# Editing a minibinder against urease subunit gamma

Our target was urease subunit gamma from Nitrososphaerota.

Target sequence: MIYIKITVKGEPDTSPFTKIHQYSTKTDEEIFINSAIMIKDRLNRNLKININEAITIYSEFIVSELRKGRPIEQIQKNAACILRPEQVMIGVPETLRTISFEVTLDDESMNLIVLNTPIQISDYILKST

Starting binder sequence: SLSDEEIEERAAAFRKFAYEKLSKGVPALSLFRFLMKHIDVFSAAFNRLQEVLQEVADELARQ

This is the structural model for those sequences.
Amino acid sequence: MIYIKITVKGEPDTSPFTKIHQYSTKTDEEIFINSAIMIKDRLNRNLKININEAITIYSEFIVSELRKGRPIEQIQKNAACILRPEQVMIGVPETLRTISFEVTLDDESMNLIVLNTPIQISDYILKST
Amino acid sequence: SLSDEEIEERAAAFRKFAYEKLSKGVPALSLFRFLMKHIDVFSAAFNRLQEVLQEVADELARQ
């Protein structure tokens, strides 16, 4: 069982938004993992990904690292390096300013992972002007 | 909910709008912020409109 509550805080004058994902069965979990594989294939083909695809990539990475028993601080550090600004569509870095993941695996206690500005904004802005 | 045909009709209209605005120098990020401000209105079409914005921006960058 995988339960993920995602809270995204974007640009200063925007309201945060929340998504909840629950994968109750083994089949549901496999669908989640397979969606991340498909998104990674898009990245390998040099296609840009949208907000929801980026969130899925972070979510799957975090779940995988938690299942390996990786310390929270290491997960946060490593997750902040997995997407570059050229890999995402216009506005994704600015929208994903702060992402909090409240992850519960099986009957274990909740794990909180927080990413701050995980996709660099200044390089994206300079290249698009 | 929207059918695939309704989504593509909105995408075609937005493509023309985006091409006009970006060609006149409106920042692409400004159009993205417009999409985000109205995300509930765009509903199931939002992801497709985000793709269209990226496609038009990339097309104009090649000119």
């Amino acid at each position: 069982m995988i339960y993920i509550k995602i809270t995204v805080k974007g640009e200063p004058d925007t309201s945060p938004f929340t998504k909840i994902h629950q994968y109750s069965t083994k089949t549901d979990e496999e669908i989640f993992i397979n969606s991340a594989i498909m998104i990674k294939d898009r990245l390998n083909r040099n296609l840009k990904i949208n907000i929801n695809e980026a969130i899925t990539i972070y979510s799957e990475f975090i779940v995988s690292e938690l299942r390996k028993g990786r310390p929270i601080e290491q997960i946060q550090k490593n997750a902040a390096c997995i997407l570059r600004p050229e890999q995402v569509m216009i506005g994704v870095p600015e929208t994903l300013r702060t992402i909090s993941f409240e992850v519960t695996l099986d009957d274990e206690s909740m794990n909180l992972i927080v990413l701050n500005t995980p996709i660099q904004i200044s390089d994206y802005i300079l290249k698009s002007t | 909910s929207l059918s695939d045909e309704e989504i593509e009709e909105r995408a075609a209209a937005f493509r023309k709008f985006a091409y006009e605005k970006l060609s006149k120098g409106v920042p692409a990020l400004s159009l993205f912020r417009f999409l985000m401000k109205h995300i509930d209105v765009f509903s199931a079409a939002f992801n497709r409109l985000q793709e269209v914005l990226q496609e038009v921006a990339d097309e104009l960058a090649r000119q």

All the structures and binding changes here were computed predictions, not laboratory observations.

## Helix 2 and the target's Glu11 and Ile90

We began with Ala28Trp + Phe32Ser + Arg33Lys, and the modeled complex suggested far looser binding than for the starting sequence, our working design. These positions all sat on the binder's helix 2. Ala28 had rested against target Ile90, Phe32 had covered target Ile51, Ile90 and Gly91, and Arg33 had formed a salt bridge with target Glu11. The variant could not be placed reliably, so there were no new contacts to read, and it was dropped.

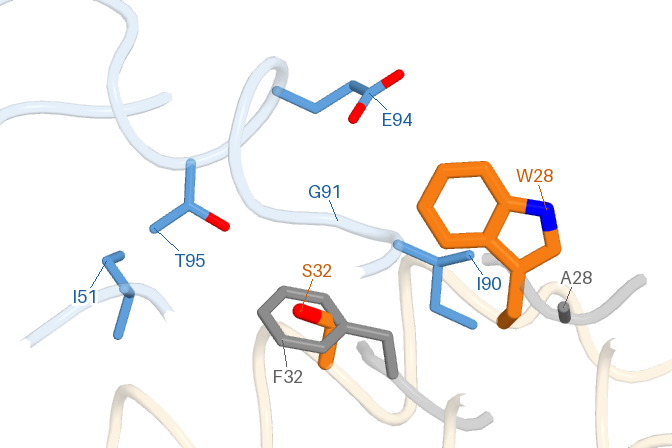
Ala28Trp + Phe32Ser near target Ile51, Ile90 and Gly91, with old side chains gray, new ones orange and target residues blue. Here and below, any dashes link polar atoms that lie close in one sampled model; the text follows the consensus of the predictions, so the two can differ.

After Ala28Met + Phe32Lys, the binder was predicted to hold on far more loosely than the working design. Its position on the target was again uncertain. Bringing a charged lysine to where a ring had met the target's isoleucines could have been costly, but so could enlarging Ala28.

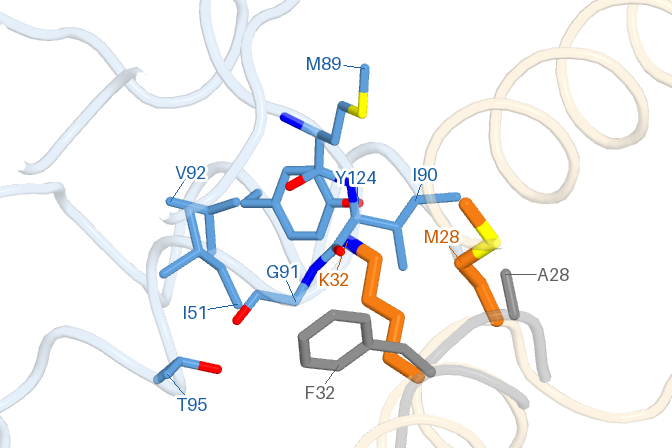
Ala28Met + Phe32Lys, laid onto the earlier design's pose, near target Ile51, Ile90 and Gly91.

In the Arg33His + Leu53Ile variant, the binder's computed hold was much weaker. Histidine, shorter and usually neutral, made a hydrogen bond to target Glu11 in place of the salt bridge. On helix 3, position 53 only grazed target Ile90 with either side chain, while binder Phe32 lost its packing there. The missing charge pair was a plausible cause, though this step did not isolate it.

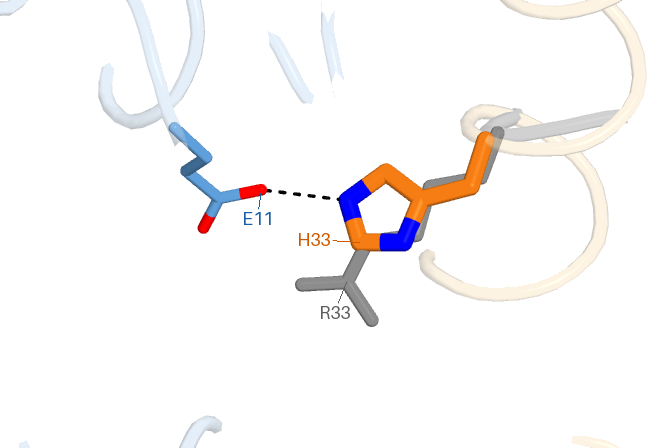
Arg33His beside target Glu11.

Phe32Lys + Arg33His appeared, in the model, to impair binding severely. Lys32 kept the contact with target Gly91 but gave up Ile51 and Ile90, and His33 touched and hydrogen-bonded to target Glu11 without a salt bridge. The binder shifted, bringing its Met36 onto target Thr14 and Thr95 and its Val41 onto target Phe17. Those gains apparently did not cover the losses.

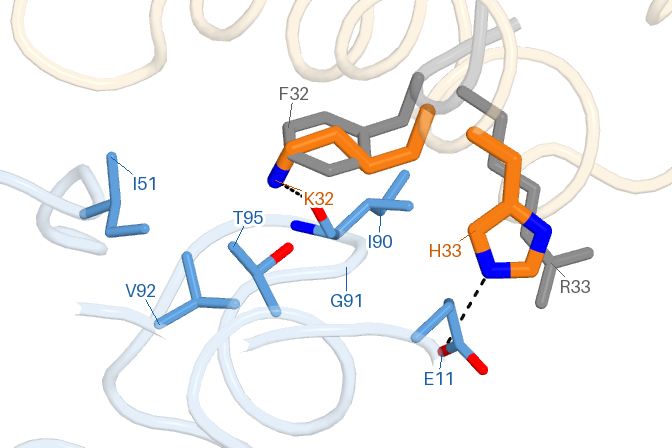
Phe32Lys + Arg33His with target Glu11, Ile51, Ile90 and Gly91.

The model suggested that Ala28Tyr + Arg33Trp left affinity far lower than before. No dependable pose emerged. Tyrosine may have crowded target Ile90, where alanine had fitted, and tryptophan had no charge to offer target Glu11. We still had the starting sequence as our working design.

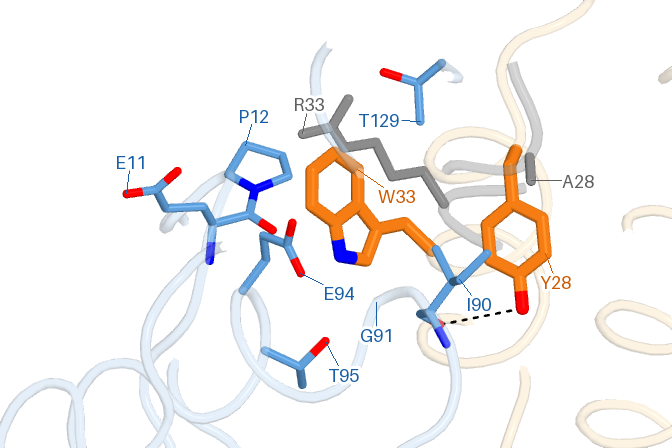
Ala28Tyr + Arg33Trp near target Glu11, Ile90 and Glu94.

## Both helices and the surface around target Ile51 and Gly91

The Phe46Asn + Asp58Gly variant showed much poorer predicted binding. On helix 3, Phe46 had lain against target Ile51, while Asp58 had only brushed target Lys48. Without a trustworthy structure, we could only infer a cause: asparagine removed a hydrophobic partner for that isoleucine, and glycine tends to destabilize helices.

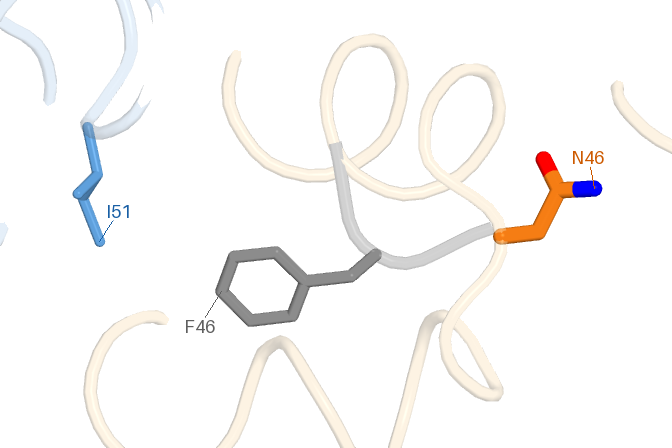
Phe46Asn, overlaid on the earlier design's pose, beside target Ile51.

For Phe32Asn + Asn47Tyr, the modeled complex suggested essentially no change in binding. Asn32 left the target's isoleucines but hydrogen-bonded to target Thr95 and the backbone of Gly91. On helix 3, Tyr47 traded a hydrogen bond to target Asn52 for packing against Ile51 and Asn52. As the pose moved, binder Met36 reached target Thr95, binder Asp40 and Val41 reached target Phe17, and binder Gln50 left target Asn50 and Met89. So the ring at 32 seemed replaceable when other contacts compensated, but these edits were not kept.

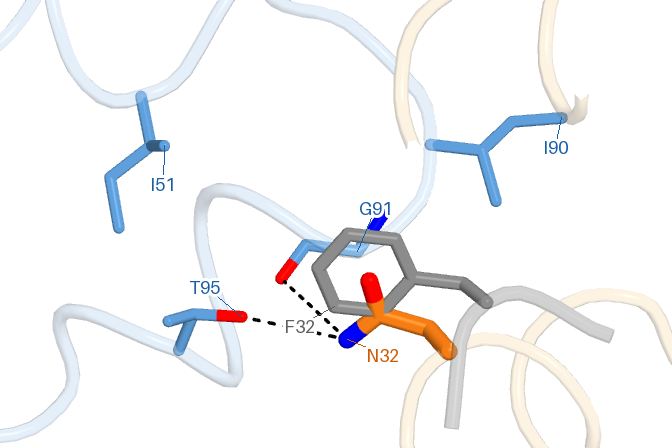
Phe32Asn among target Ile51, Ile90, Gly91 and Thr95.

After Leu29Tyr + Arg33Asn, the binder was expected to grip far more loosely than the working design. Tyr29, on helix 2, kept leucine's contact with target Glu94 and added packing and a hydrogen bond to target Asp13. Asn33 bonded to that aspartate's backbone and touched target Thr14, and binder Met36 met target Phe17. Yet the salt bridge to target Glu11 was gone, which may have mattered more than everything gained.

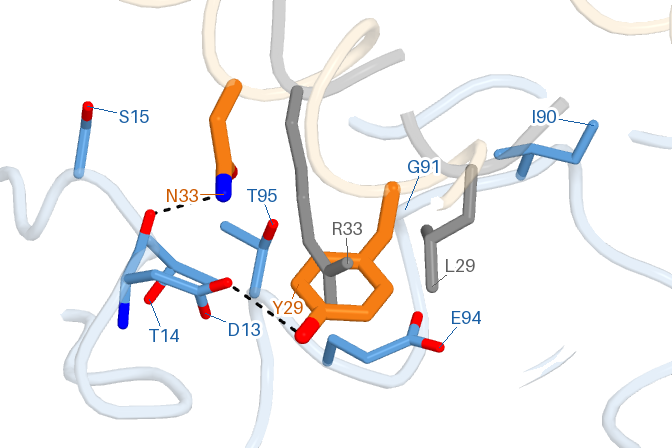
Leu29Tyr + Arg33Asn with target Asp13, Thr14 and Glu94.

In the Gln50Thr + Gln54Val variant, the predicted hold was much weaker. On helix 3, Gln50 had lain against target Asn50 and Met89. Gln54 had contacted target Lys48, Met89 and Ile90, with a hydrogen bond to the Ile90 backbone. The variant's placement was unreliable, but its shorter, branched side chains probably lacked the reach, and both suit a helix less well.

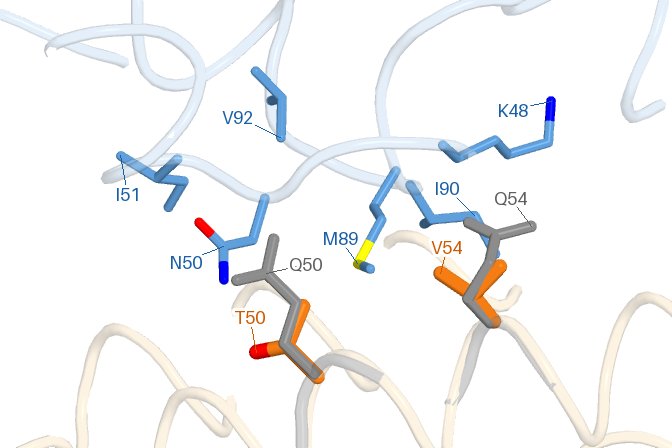
Gln50Thr + Gln54Val, laid onto the earlier design's pose, near target Asn50, Met89 and Ile90.

Ala28Leu + Gln54Thr + Asp58Glu appeared to impair modeled binding greatly. Here too there was no convincing pose. Added bulk at 28 and lost reach at 54 could each have disturbed the fit around target Ile90, and the effect of Glu58 could not be separated from theirs. The working design stayed as it was.

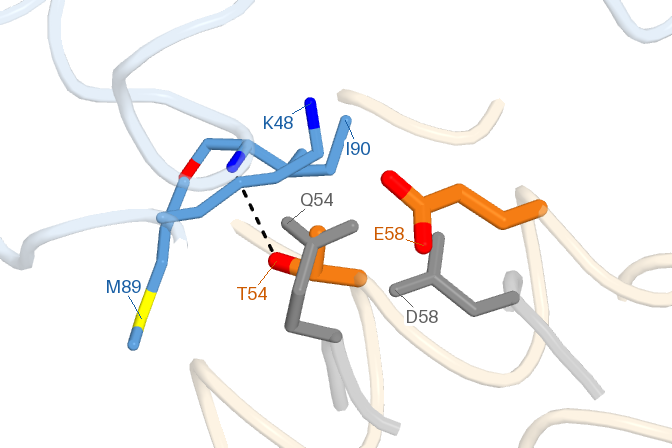
Gln54Thr + Asp58Glu beside target Lys48, Met89 and Ile90.

The model suggested that Phe32Tyr + Ala45Leu + Gln50Glu left affinity higher than before, and this became the working design. Tyr32 kept a ring against target Ile90 and Gly91, though no longer against Ile51. Glu50 retained target Asn50 and Met89 while adding packing on Ile51 and a hydrogen bond to its backbone. Position 45, on helix 3, had no lasting target contact before or after. Elsewhere, binder Met36 met target Thr95, and binder Val41 settled on target Phe17 while its backbone bonded to target Asn52. No single edit could take the credit.

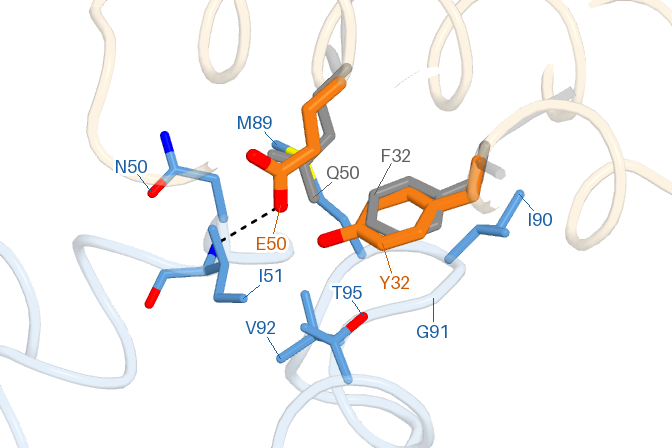
Phe32Tyr + Gln50Glu with target Asn50, Ile51, Met89, Ile90 and Gly91.

## The binder's loop and its flanking helices

The Leu29His + Phe42His variant showed far poorer computed binding than this new working design. In the loop, Phe42 had covered target Phe17, Thr18 and Lys19 on a strand, plus Ile55 on a helix. His42 still touched Phe17 and Lys19 and bonded to the Thr18 backbone, but lost Ile55. His29 stayed on target Glu94, and binder Leu53 gained packing on target Ile90. Making both side chains more polar may have been the cost, and we kept neither.

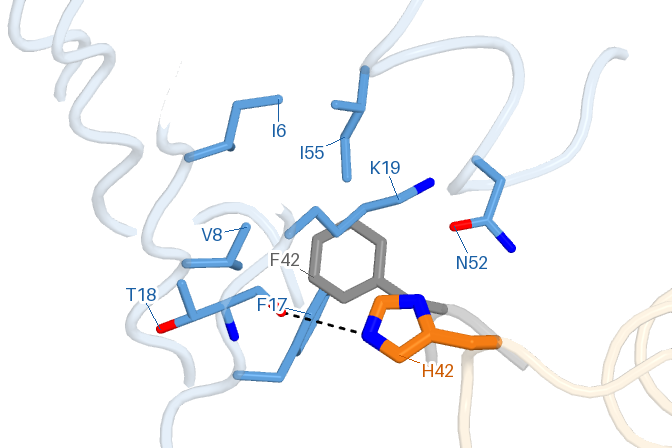
Phe42His near target Phe17, Thr18, Lys19 and Ile55.

With Glu50Gln + Asp58Glu, the modeled complex suggested tighter binding, and both edits went forward. The restored Gln50 kept glutamate's contacts and added a hydrogen bond to the backbone of target Ile90, plausibly because an amide can donate where a carboxylate cannot. Glu58 just reached target Lys48, whereas Asp58 had lacked a steady partner. Binder Tyr32 bonded to target Thr95, and binder Glu51 to target Asn50. Against that, Glu51 approached the like-charged target Glu53, and binder Gln54 left target Lys48.

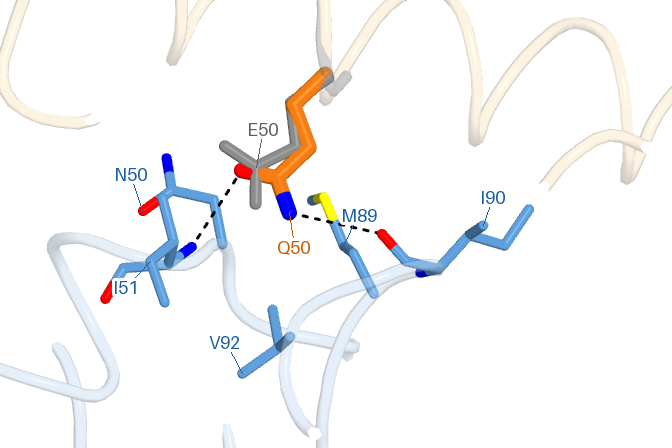
Glu50Gln among target Asn50, Ile51, Met89 and Ile90.

After Tyr32Phe + Met36Leu, the binder was predicted to hold on more tightly, and this became the working design. Phe32 stayed on target Ile90 and Gly91 without tyrosine's hydrogen bond to Thr95. Further along helix 2, Leu36 sat against target Phe17, where methionine had only skimmed Phe17 and Thr95. Binder Val41 gained target Ile51, although binder Phe42 lost target Ile6, Val8 and Ile55. Snugger hydrophobic packing was a reasonable explanation, but neither edit was tested alone.

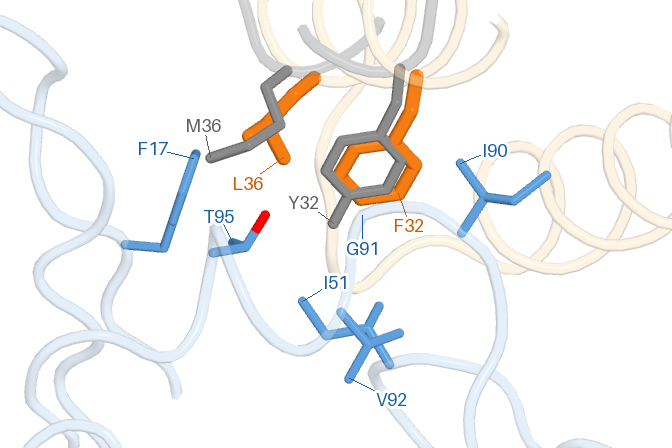
Tyr32Phe + Met36Leu with target Phe17, Ile90, Gly91 and Thr95.

In the Ala28Phe + Asn47His + Gln54Phe variant, the modeled hold was far weaker. Its pose was too uncertain to interpret. The edits put bulky rings at positions facing target Ile90 and replaced the amides that had bonded to target Asn52 and the Ile90 backbone. Any of these could have contributed.

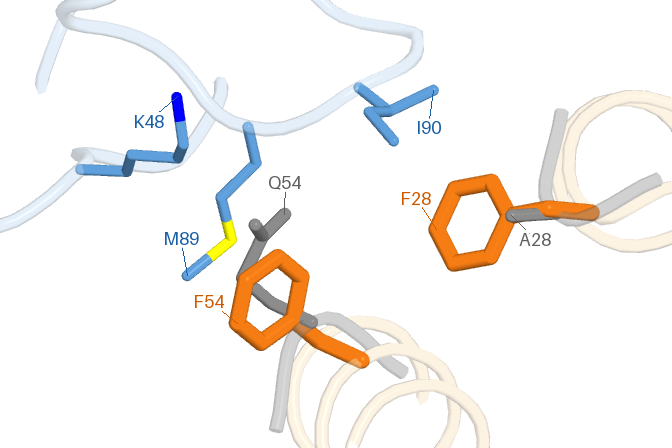
Ala28Phe + Gln54Phe near target Lys48, Met89 and Ile90.

Val41Ile + Phe42Trp appeared to have little effect on predicted binding. Ile41 reproduced valine's contacts with target Phe17, Ile51 and Asn52. Trp42 kept the strand contacts, reached target Ile55 and bonded to the backbone of target Thr18. The loop seemed to tolerate larger hydrophobic side chains without profiting from them, so the working design stood.

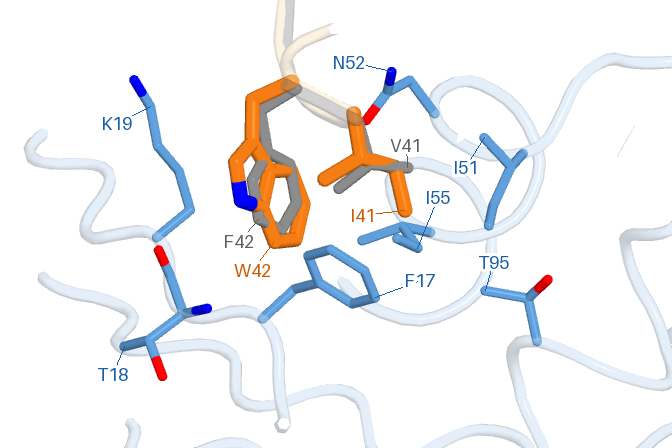
Val41Ile + Phe42Trp with target Phe17, Thr18, Ile51 and Ile55.

The model suggested that Val41Gly + Gln54Phe left affinity lower than before. Gly41 kept its backbone hydrogen bond to target Asn52 but had no side chain for Phe17 and Ile51. Phe54 lay against target Lys48 and Met89, losing both the packing and the hydrogen bond at Ile90. Binder Gln50 also left target Met89. New contacts from binder Leu29, Leu36 and Phe42 to target Ile90, Thr95 and Ile6, respectively, apparently fell short of compensating.

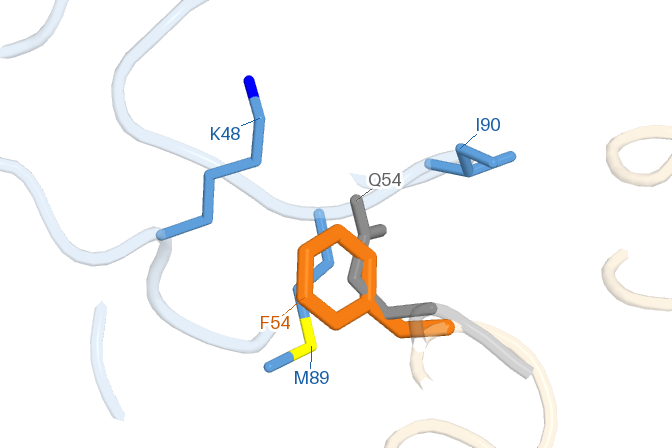
Gln54Phe beside target Lys48, Met89 and Ile90.

## The whole interface

The best design overall came from the Tyr32Phe + Met36Leu step: SLSDEEIEERAAAFRKFAYEKLSKGVPALSLFRFLLKHIDVFSALFNRLQEVLQEVAEELARQ

Its predicted binding was far better than at the start, and its interface was modeled with confidence. Because positions 32 and 50 had returned to their original residues, the net change was just Met36Leu + Ala45Leu + Asp58Glu.

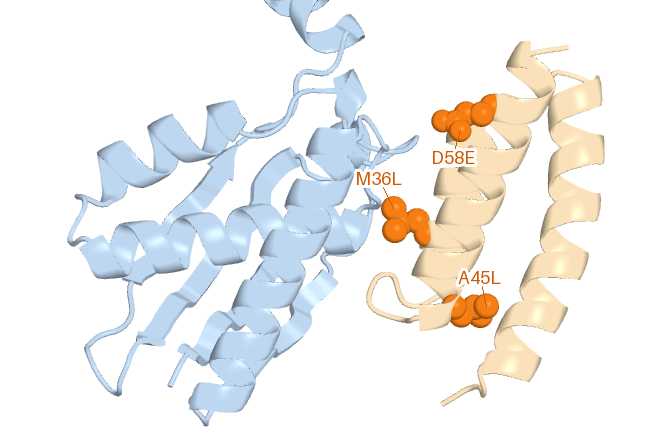
The final complex, with the target pale blue, the binder pale orange and side chains that differ from the start as orange spheres.

So what did this target want from a binder? On helix 2, the predictions favored small Ala28 against target Ile90, Leu29 against target Glu94, Phe32 over target Ile90 and Gly91, positively charged Arg33 for target Glu11, and Leu36 on target Phe17. Position 32 also accepted tyrosine or asparagine alongside other edits. In the loop, they favored hydrophobic side chains along the target's strand: valine or isoleucine at 41, and phenylalanine or tryptophan at 42.

On helix 3, they favored Phe46 against target Ile51 and polar side chains that could both pack and hydrogen-bond. Binder Asn47 paired with target Asn52, binder Glu51 with target Asn50, and binder Gln50 and Gln54 with the target's backbone at Ile51 and Ile90.

Since every step combined edits, the cautions remained inferences. The predictions disfavored variants that enlarged Ala28, put lysine at 32, gave up Arg33, stripped hydrophobic surface from 41, 42 or 46, or replaced Gln54.